# Substitutions in a minibinder against a Ferrimonas VCBS repeat protein

The surface covered by the binder was a stretch of strands and adjoining loops on a VCBS repeat-containing protein from Ferrimonas, with aromatic side chains lying among charged ones. The binder was an 80-residue helical miniprotein. All structures and binding effects described here were computed, not measured.

Target sequence: MRCLVGVLLLGLWGCQSSSEQDCQPTPSSLHQIEGEQVQVPSKGYVQVLAARGDLNGDGNADLVDIVRFDGGGSGSFYYLSANLAQGCDWQPQESVFLGDRIGLDGLSVIAAEVRVSMRVRGDAEPMATPAHIAVERRFRLTELGLAAVD

Starting binder: MIDREALERIKRERGYSTVDVDTLLEKLRPYIPELERILRAGEGPKAVDKLIDQDEFTNGEIQLLFDYFEEQRREYRRRQ

In silico complex, binder last:
């Protein structure tokens, strides 16, 4: 009850809720990974990082996240995924594969550019070597989903 | 059906300098029929990982192989 605010006390508290946004979309559990819609979390899939920012210039904060898949093979696969906020709904976009058994240091959206700080191994190193080489990858949304721009 | 020239290009672009593409292709020989099925179905790195034994490959070989199949999957999708 506090939102009305305007009122009175002003503030009400919450009202701020900051967000007074109309419909505040909740993060979607549905993602588009390697051409399939999947629930996250579900068998083998888990979200490991998330960030918000406007990917398509419409003024709404969209969701980007990194999802790990561990499906019984040798790998632990990481994907960069996005969902566009459209009204009260999320619209999953085709993800992009980031790598197998990488390290993650950060995820952000700056001026519609998604930046992933991650760690990899040298190409001559065995997969048992902990990922230790810091790299940054950059991505943007296209009509066909997320795509690398670096 | 596996595109050797694309493998060489991706190798150069991503800096997999220790990978010999012809050696990688020879290692892939036992898997070729199923790898070609994966390509025709527009599947990607997950299907490849379920198929191969990564212990037979170096890190660079695995990374190049996965980047190749991701690129092919995205190209397949573009043609749909």
């Amino acid at each position: 009850m506090r939102c009305l605010v305007g009122v009175l006390l002003l503030g009400l508290w919450g009202c701020q809720s900051s967000s007074e946004q109309d419909c505040q979309p909740t993060p979607s559990s549905l993602h588009q990974i390697e051409g399939e819609q999947v629930q996250v979390p579900s068998k083998g899939y888990v979200q490991v990082l998330a960030a918000r920012g406007d990917l398509n210039g419409d003024g709404n904060a969209d969701l980007v996240d990194i999802v790990r898949f561990d499906g019984g093979g040798s790998g632990s696969f990481y994907y960069l995924s996005a969902n566009l906020a459209q009204g009260c709904d999320w619209q999953p976009q085709e993800s992009v594969f980031l790598g197998d058994r990488i390290g993650l240091d950060g995820l952000s959206v700056i001026a519609a550019e998604v930046r992933v700080s991650m760690r990899v191994r040298g190409d001559a190193e065995p997969m048992a070597t902990p990922a230790h080489i810091a790299v940054e990858r950059r991505f943007r949304l296209t009509e066909l989903g997320l795509a690398a721009v670096d | 059906m596996i595109d050797r020239e694309a493998l060489e290009r991706i190798k150069r672009e991503r800096g997999y300098s220790t990978v010999d593409v012809d050696t990688l292709l020879e290692k892939l020989r036992p898997y070729i029929p199923e790898l070609e099925r994966i390509l025709r179905a527009g599947e990607g790195p997950k299907a490849v990982d379920k198929l191969i034994d990564q212990d037979e490959f170096t890190n660079g070989e695995i990374q190049l192989l996965f980047d190749y199949f991701e690129e092919q999957r995205r190209e397949y999708r573009r043609r749909q």

Each candidate carried one substitution and was compared with the parent, the best design up to that point.

## F to H at position 66

Histidine here reduced predicted engagement of the target. The phenylalanine, on the binder's fourth helix, had packed against target F77, F97 and D100. Histidine kept the aromatic neighbours but lost D100, and its smaller, more polar ring probably suited this hydrophobic patch less well.

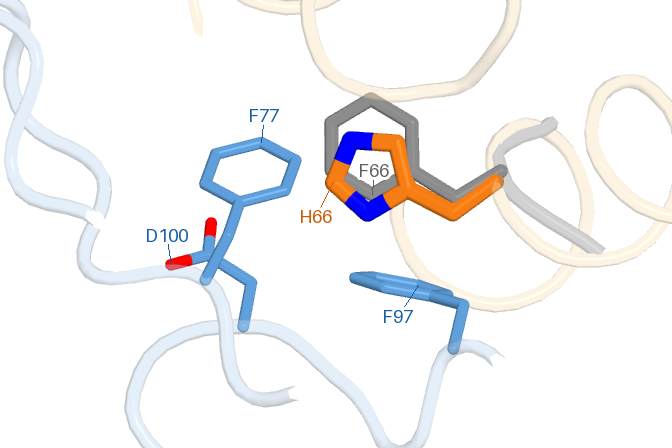
F to H at position 66 beside target F77, F97 and D100, with the old side chain gray, the new one orange and target residues blue, as in every close-up. Only one of the repeated predictions is pictured each time, with dashes for its possible hydrogen bonds; only those that persist from model to model count as bonds in the text.

## E to Y at position 70

This variant was predicted to bind about as well as the parent. The glutamate, also on helix 4, had packed on target F97 and hydrogen-bonded to its backbone. Tyrosine bonded to the backbone of target S95 instead and added packing on E34, Y79 and V96. Losses elsewhere, including binder K46's backbone bond to target E34, may have offset this.

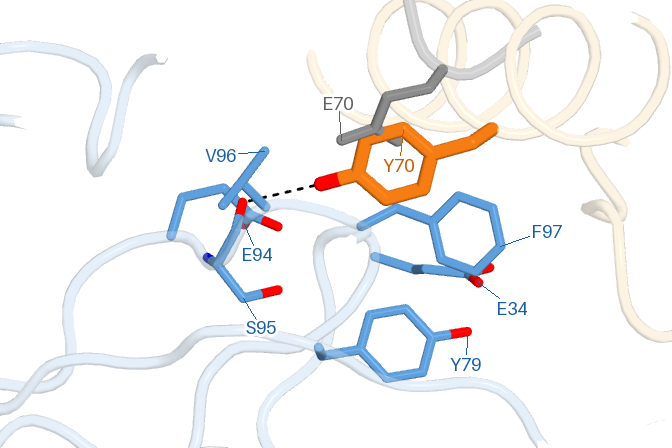
E to Y at position 70, near target Y79, S95, V96 and F97.

## R to N at position 77

Asparagine appeared to leave modelled binding unaffected. It gave up the arginine's salt bridge with target E94 and only grazed the surface, suggesting that this ion pair, near the end of helix 4, contributed little.

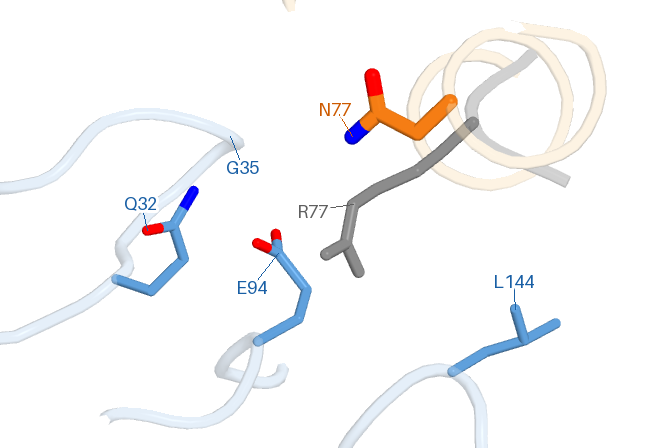
R to N at position 77, near target G35 and E94.

## Y to F at position 16

With phenylalanine in place, predicted engagement matched the parent's. Either ring in this binder loop merely brushed target D123, so the hydroxyl seemed dispensable.

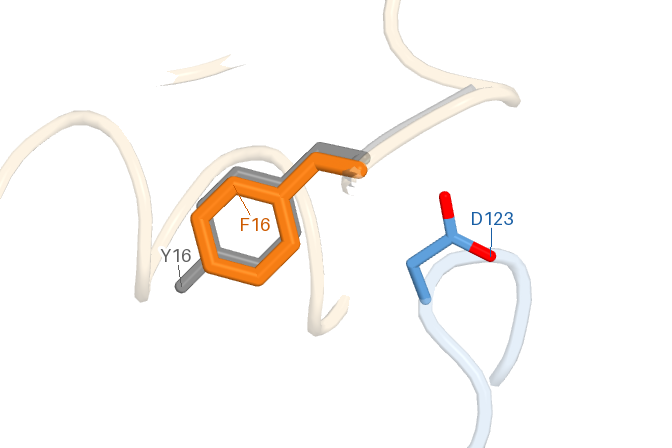
Y to F at position 16, beside target D123.

## G to W at position 44

The prediction here was much poorer binding. The glycine, just before helix 3, had scarcely met target E34. Tryptophan reached target F97, but binder K46 traded its packing and backbone bond with E34 for a salt bridge. The bulky ring may have disturbed how the helix sat.

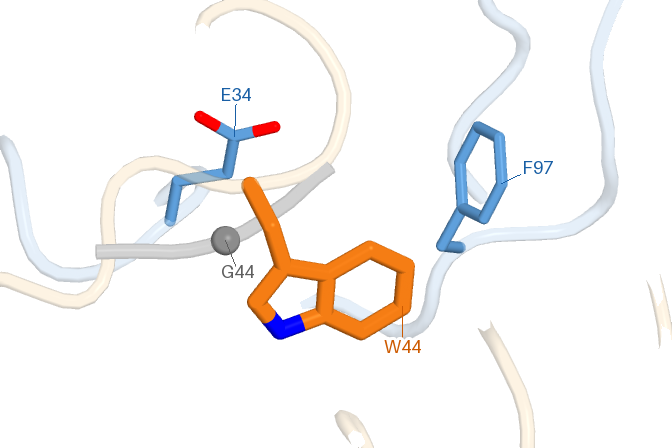
G to W at position 44, with target E34 and F97.

## N to K at position 59

The computed verdict on lysine was far worse. The asparagine, early in helix 4, had packed on target R121 and M127 and hydrogen-bonded to the backbone of G122. Lysine formed a salt bridge with target D123, but binder S17 and T18 lost their backbone bonds to that residue. The new ion pair apparently came at the expense of a better arrangement.

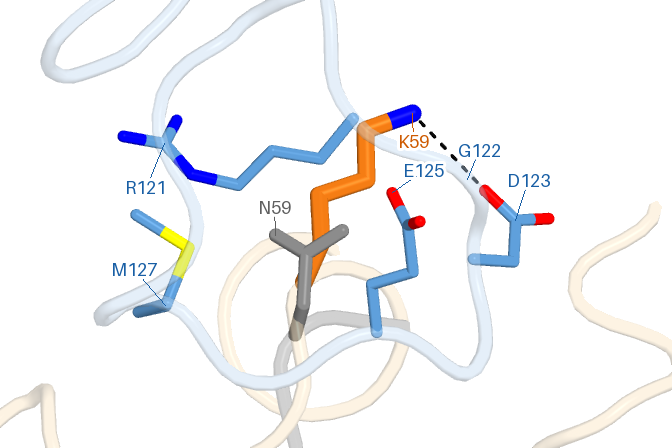
N to K at position 59, along the target loop from R121 to M127.

## N to R at position 59

Arginine sharply reduced predicted engagement. It too replaced the bond to target G122 with a salt bridge to D123, and again binder S17 and T18 lost their backbone bonds. Long cations here seemed to disrupt the binder's hold on this loop.

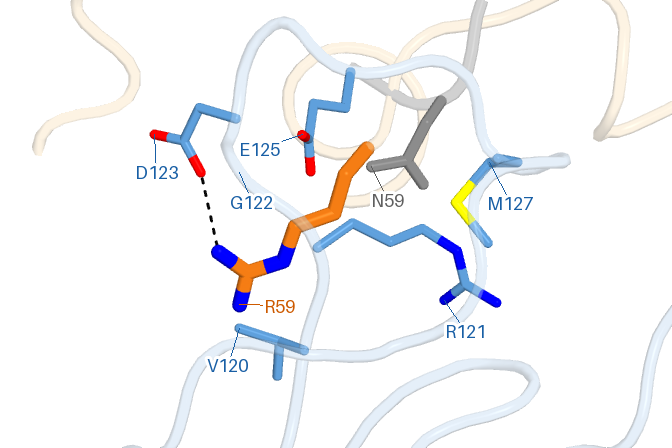
N to R at position 59, with target V120, R121, D123 and M127.

## G to K at position 44

This interface was predicted to bind much worse. Unlike glycine, lysine packed on target E34 and formed a salt bridge with E36, yet binder S17 and T18 lost hydrogen bonds to target D123. Given the tryptophan result, I would infer that this position needed glycine's small size or backbone freedom.

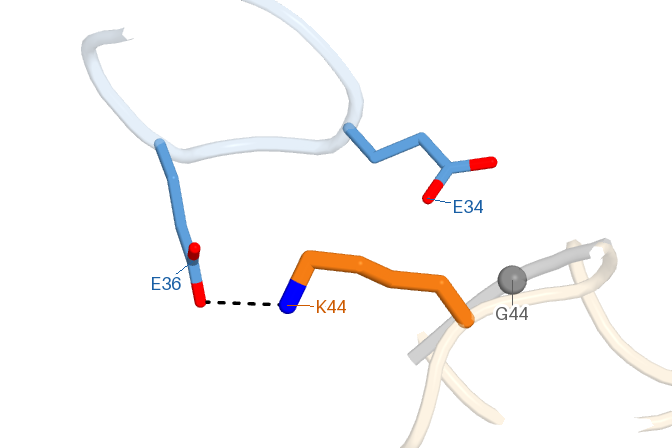
G to K at position 44, with target E34 and E36.

## R to L at position 73

Leucine appeared to impair modelled binding. It preserved this helix 4 residue's packing on target E34 but could not make the salt bridge with E94. Between these acidic side chains, a positive charge probably mattered.

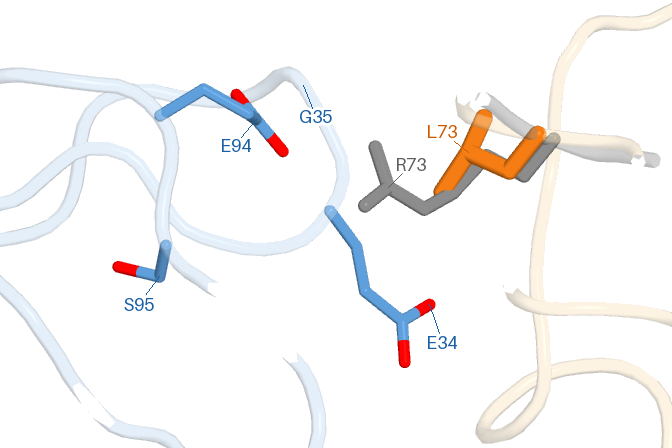
R to L at position 73, near target E34 and E94.

## I to R at position 62

With arginine in place, the target was predicted to be engaged better. The isoleucine on helix 4 had made no lasting contact. Arginine formed a salt bridge with target D100, hydrogen-bonded to S74 and packed on M127, while binder Q54 let go of D100. Its reach and charge apparently put an idle position to use, and this candidate became the parent.

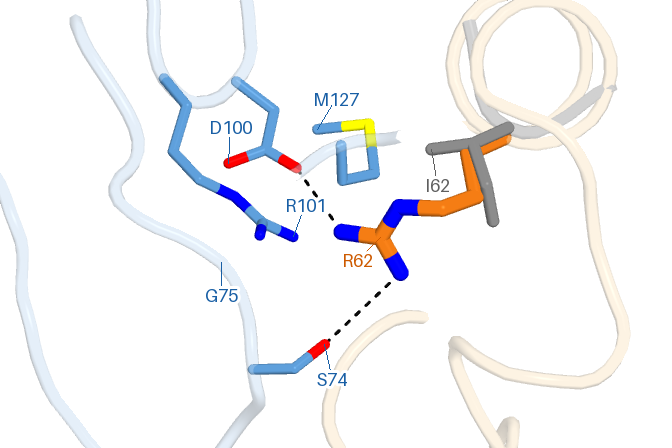
I to R at position 62, with target S74, D100 and M127.

## Q to E at position 54

The result was improved predicted binding. In the new parent, this loop glutamine had packed on and hydrogen-bonded to target S74. Glutamate kept the hydrogen bond and added a salt bridge with target R101, which presumably outweighed its proximity to the acidic D100 and the loss of binder R62's bond to S74. The substitution was carried forward alongside R62.

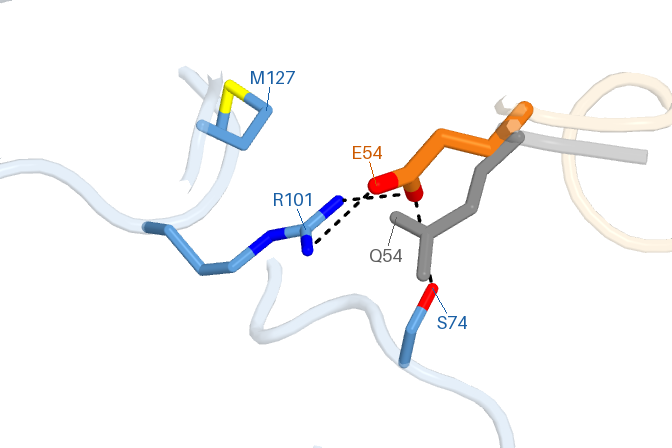
Q to E at position 54, with target S74 and R101.

## N to S at position 59

The computed call on serine was no real difference. It retained asparagine's bond to the backbone of target G122, added bonds to E125, and packed on R121 in place of M127. A short polar residue seemed to fit where long cations had not, but the parent stayed.

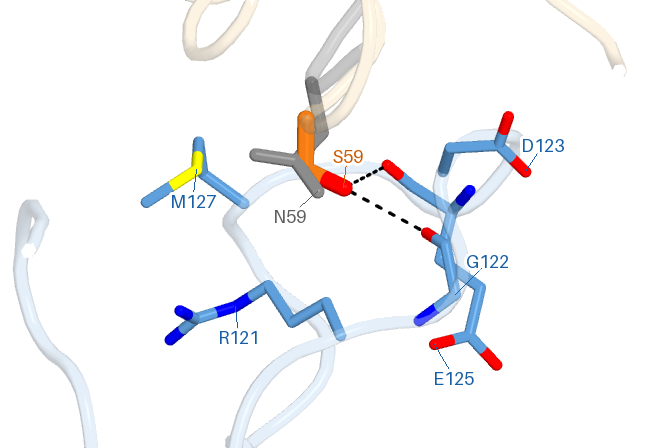
N to S at position 59, with target R121, G122, E125 and M127.

## R to E at position 62

Reversing the charge lowered predicted engagement. Glutamate packed on target M127, but the salt bridge with D100 gave way to a close approach of like charges, a likely penalty. Binder E70 also lost its bond to the backbone of target F97.

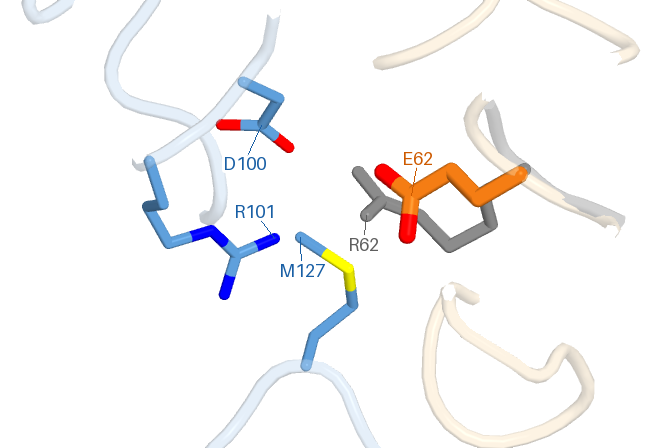
R to E at position 62, with target D100, R101 and M127.

## R to H at position 62

The histidine variant was predicted to bind far worse. It packed on target M127 with no bridge to D100, and binder E70 again lost its bond to target F97. Both replacements pointed to the value of arginine's ion pair, though the contacts did not explain why histidine fared worse than glutamate.

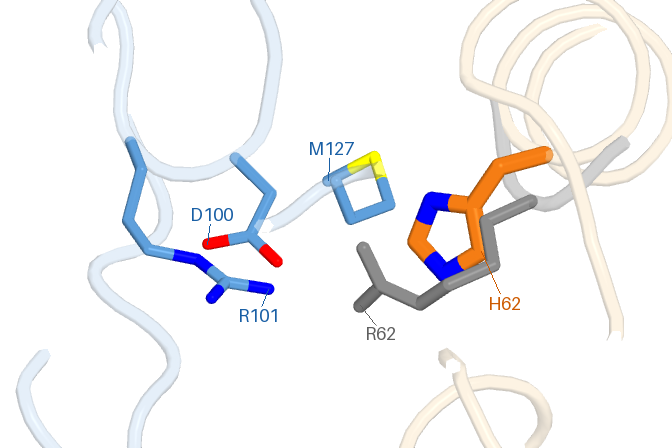
R to H at position 62, with target D100, R101 and M127.

## G to K at position 60

Lysine appeared to impair modelled binding severely. The glycine on helix 4 had bonded to target D123 backbone to backbone. Lysine kept a backbone bond and packed on D123, but binder S17 and T18 lost their backbone bonds to it, as though the added side chain had crowded them out.

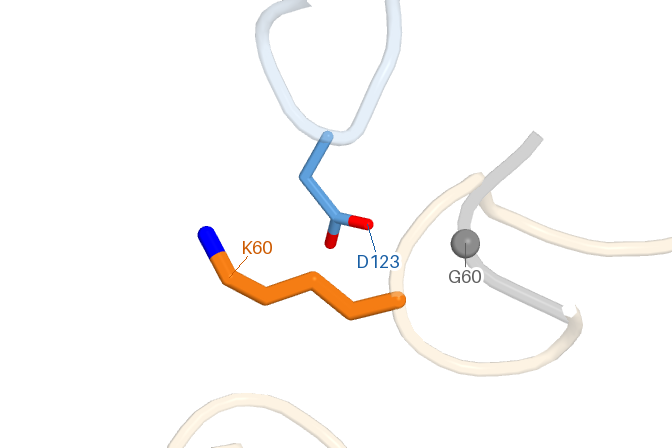
G to K at position 60, beside target D123.

## D to Q at position 49

With glutamine here, the target was engaged about as well as by the parent, according to the prediction. Both side chains packed from helix 3 onto target F77, so the charge seemed unimportant.

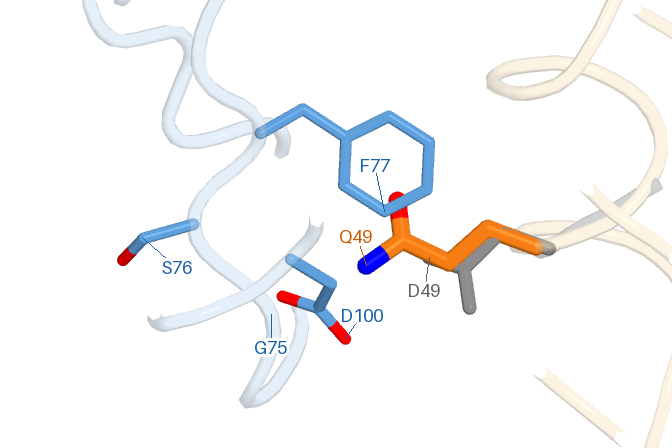
D to Q at position 49, near target F77.

## R to N at position 77, with R62 and E54 present

Predicted binding was again essentially unaffected. Asparagine lost the salt bridge with target E94 and only skimmed G35 and E94, supporting the view that binder R77 was peripheral.

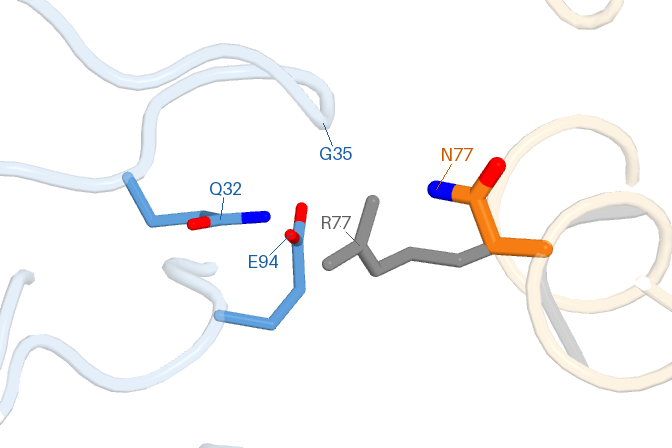
R to N at position 77, with target Q32, G35 and E94.

## E to D at position 70

The computed call on aspartate was better, and it was kept. It preserved the packing and backbone bond with target F97, but no longer lay close to the like charge of target E34. Binder P45 also gained packing on E34. Shortening the side chain may have eased repulsion while keeping the F97 bond, which tyrosine had surrendered.

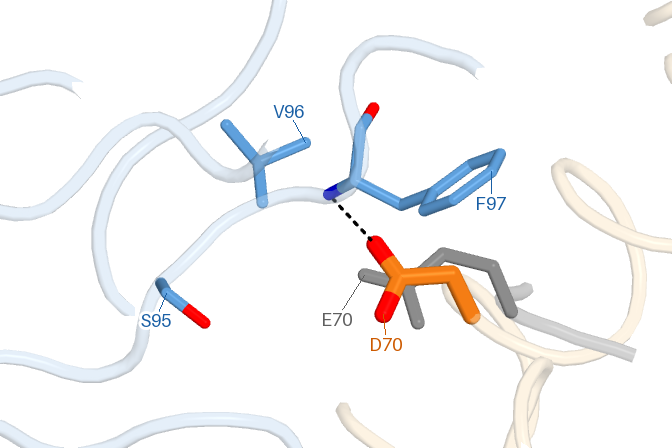
E to D at position 70, with target S95, V96 and F97.

## The resulting design

The best design combined I to R at position 62, Q to E at position 54 and E to D at position 70. It was predicted to bind far better than the starting design, with a confidently modelled interface.

Final binder: MIDREALERIKRERGYSTVDVDTLLEKLRPYIPELERILRAGEGPKAVDKLIDEDEFTNGERQLLFDYFDEQRREYRRRQ

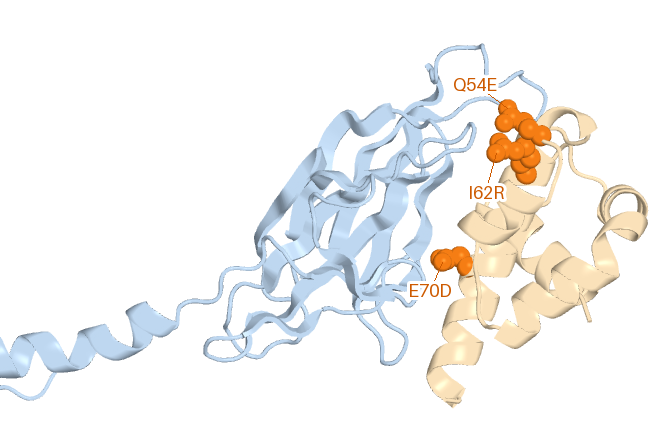
The whole final complex, with the target pale blue, the binder pale orange and the substituted side chains as orange spheres.

## What this target wanted from a binder

The predictions favored a hydrophobic ring at binder position 66 against target F77 and F97, with binder P45 packing on the same patch. Around it they favored matched charges: binder R62 for target D100, binder E54 for target R101 and binder R73 for target E94. At position 70, a short acid that bonded to the backbone of target F97 while staying clear of E34 did best.

The target loop around D123 was best served by backbone bonds from binder S17, T18 and G60, with a short polar residue at position 59. Binder positions 16, 49 and 77 tolerated the changes tried. The predictions argued against large side chains at binder positions 44 and 60, long cations at 59, and giving up the arginine at 62 or 73. A new salt bridge was a poor trade whenever the backbone bonds from binder S17 and T18 to target D123 went with it.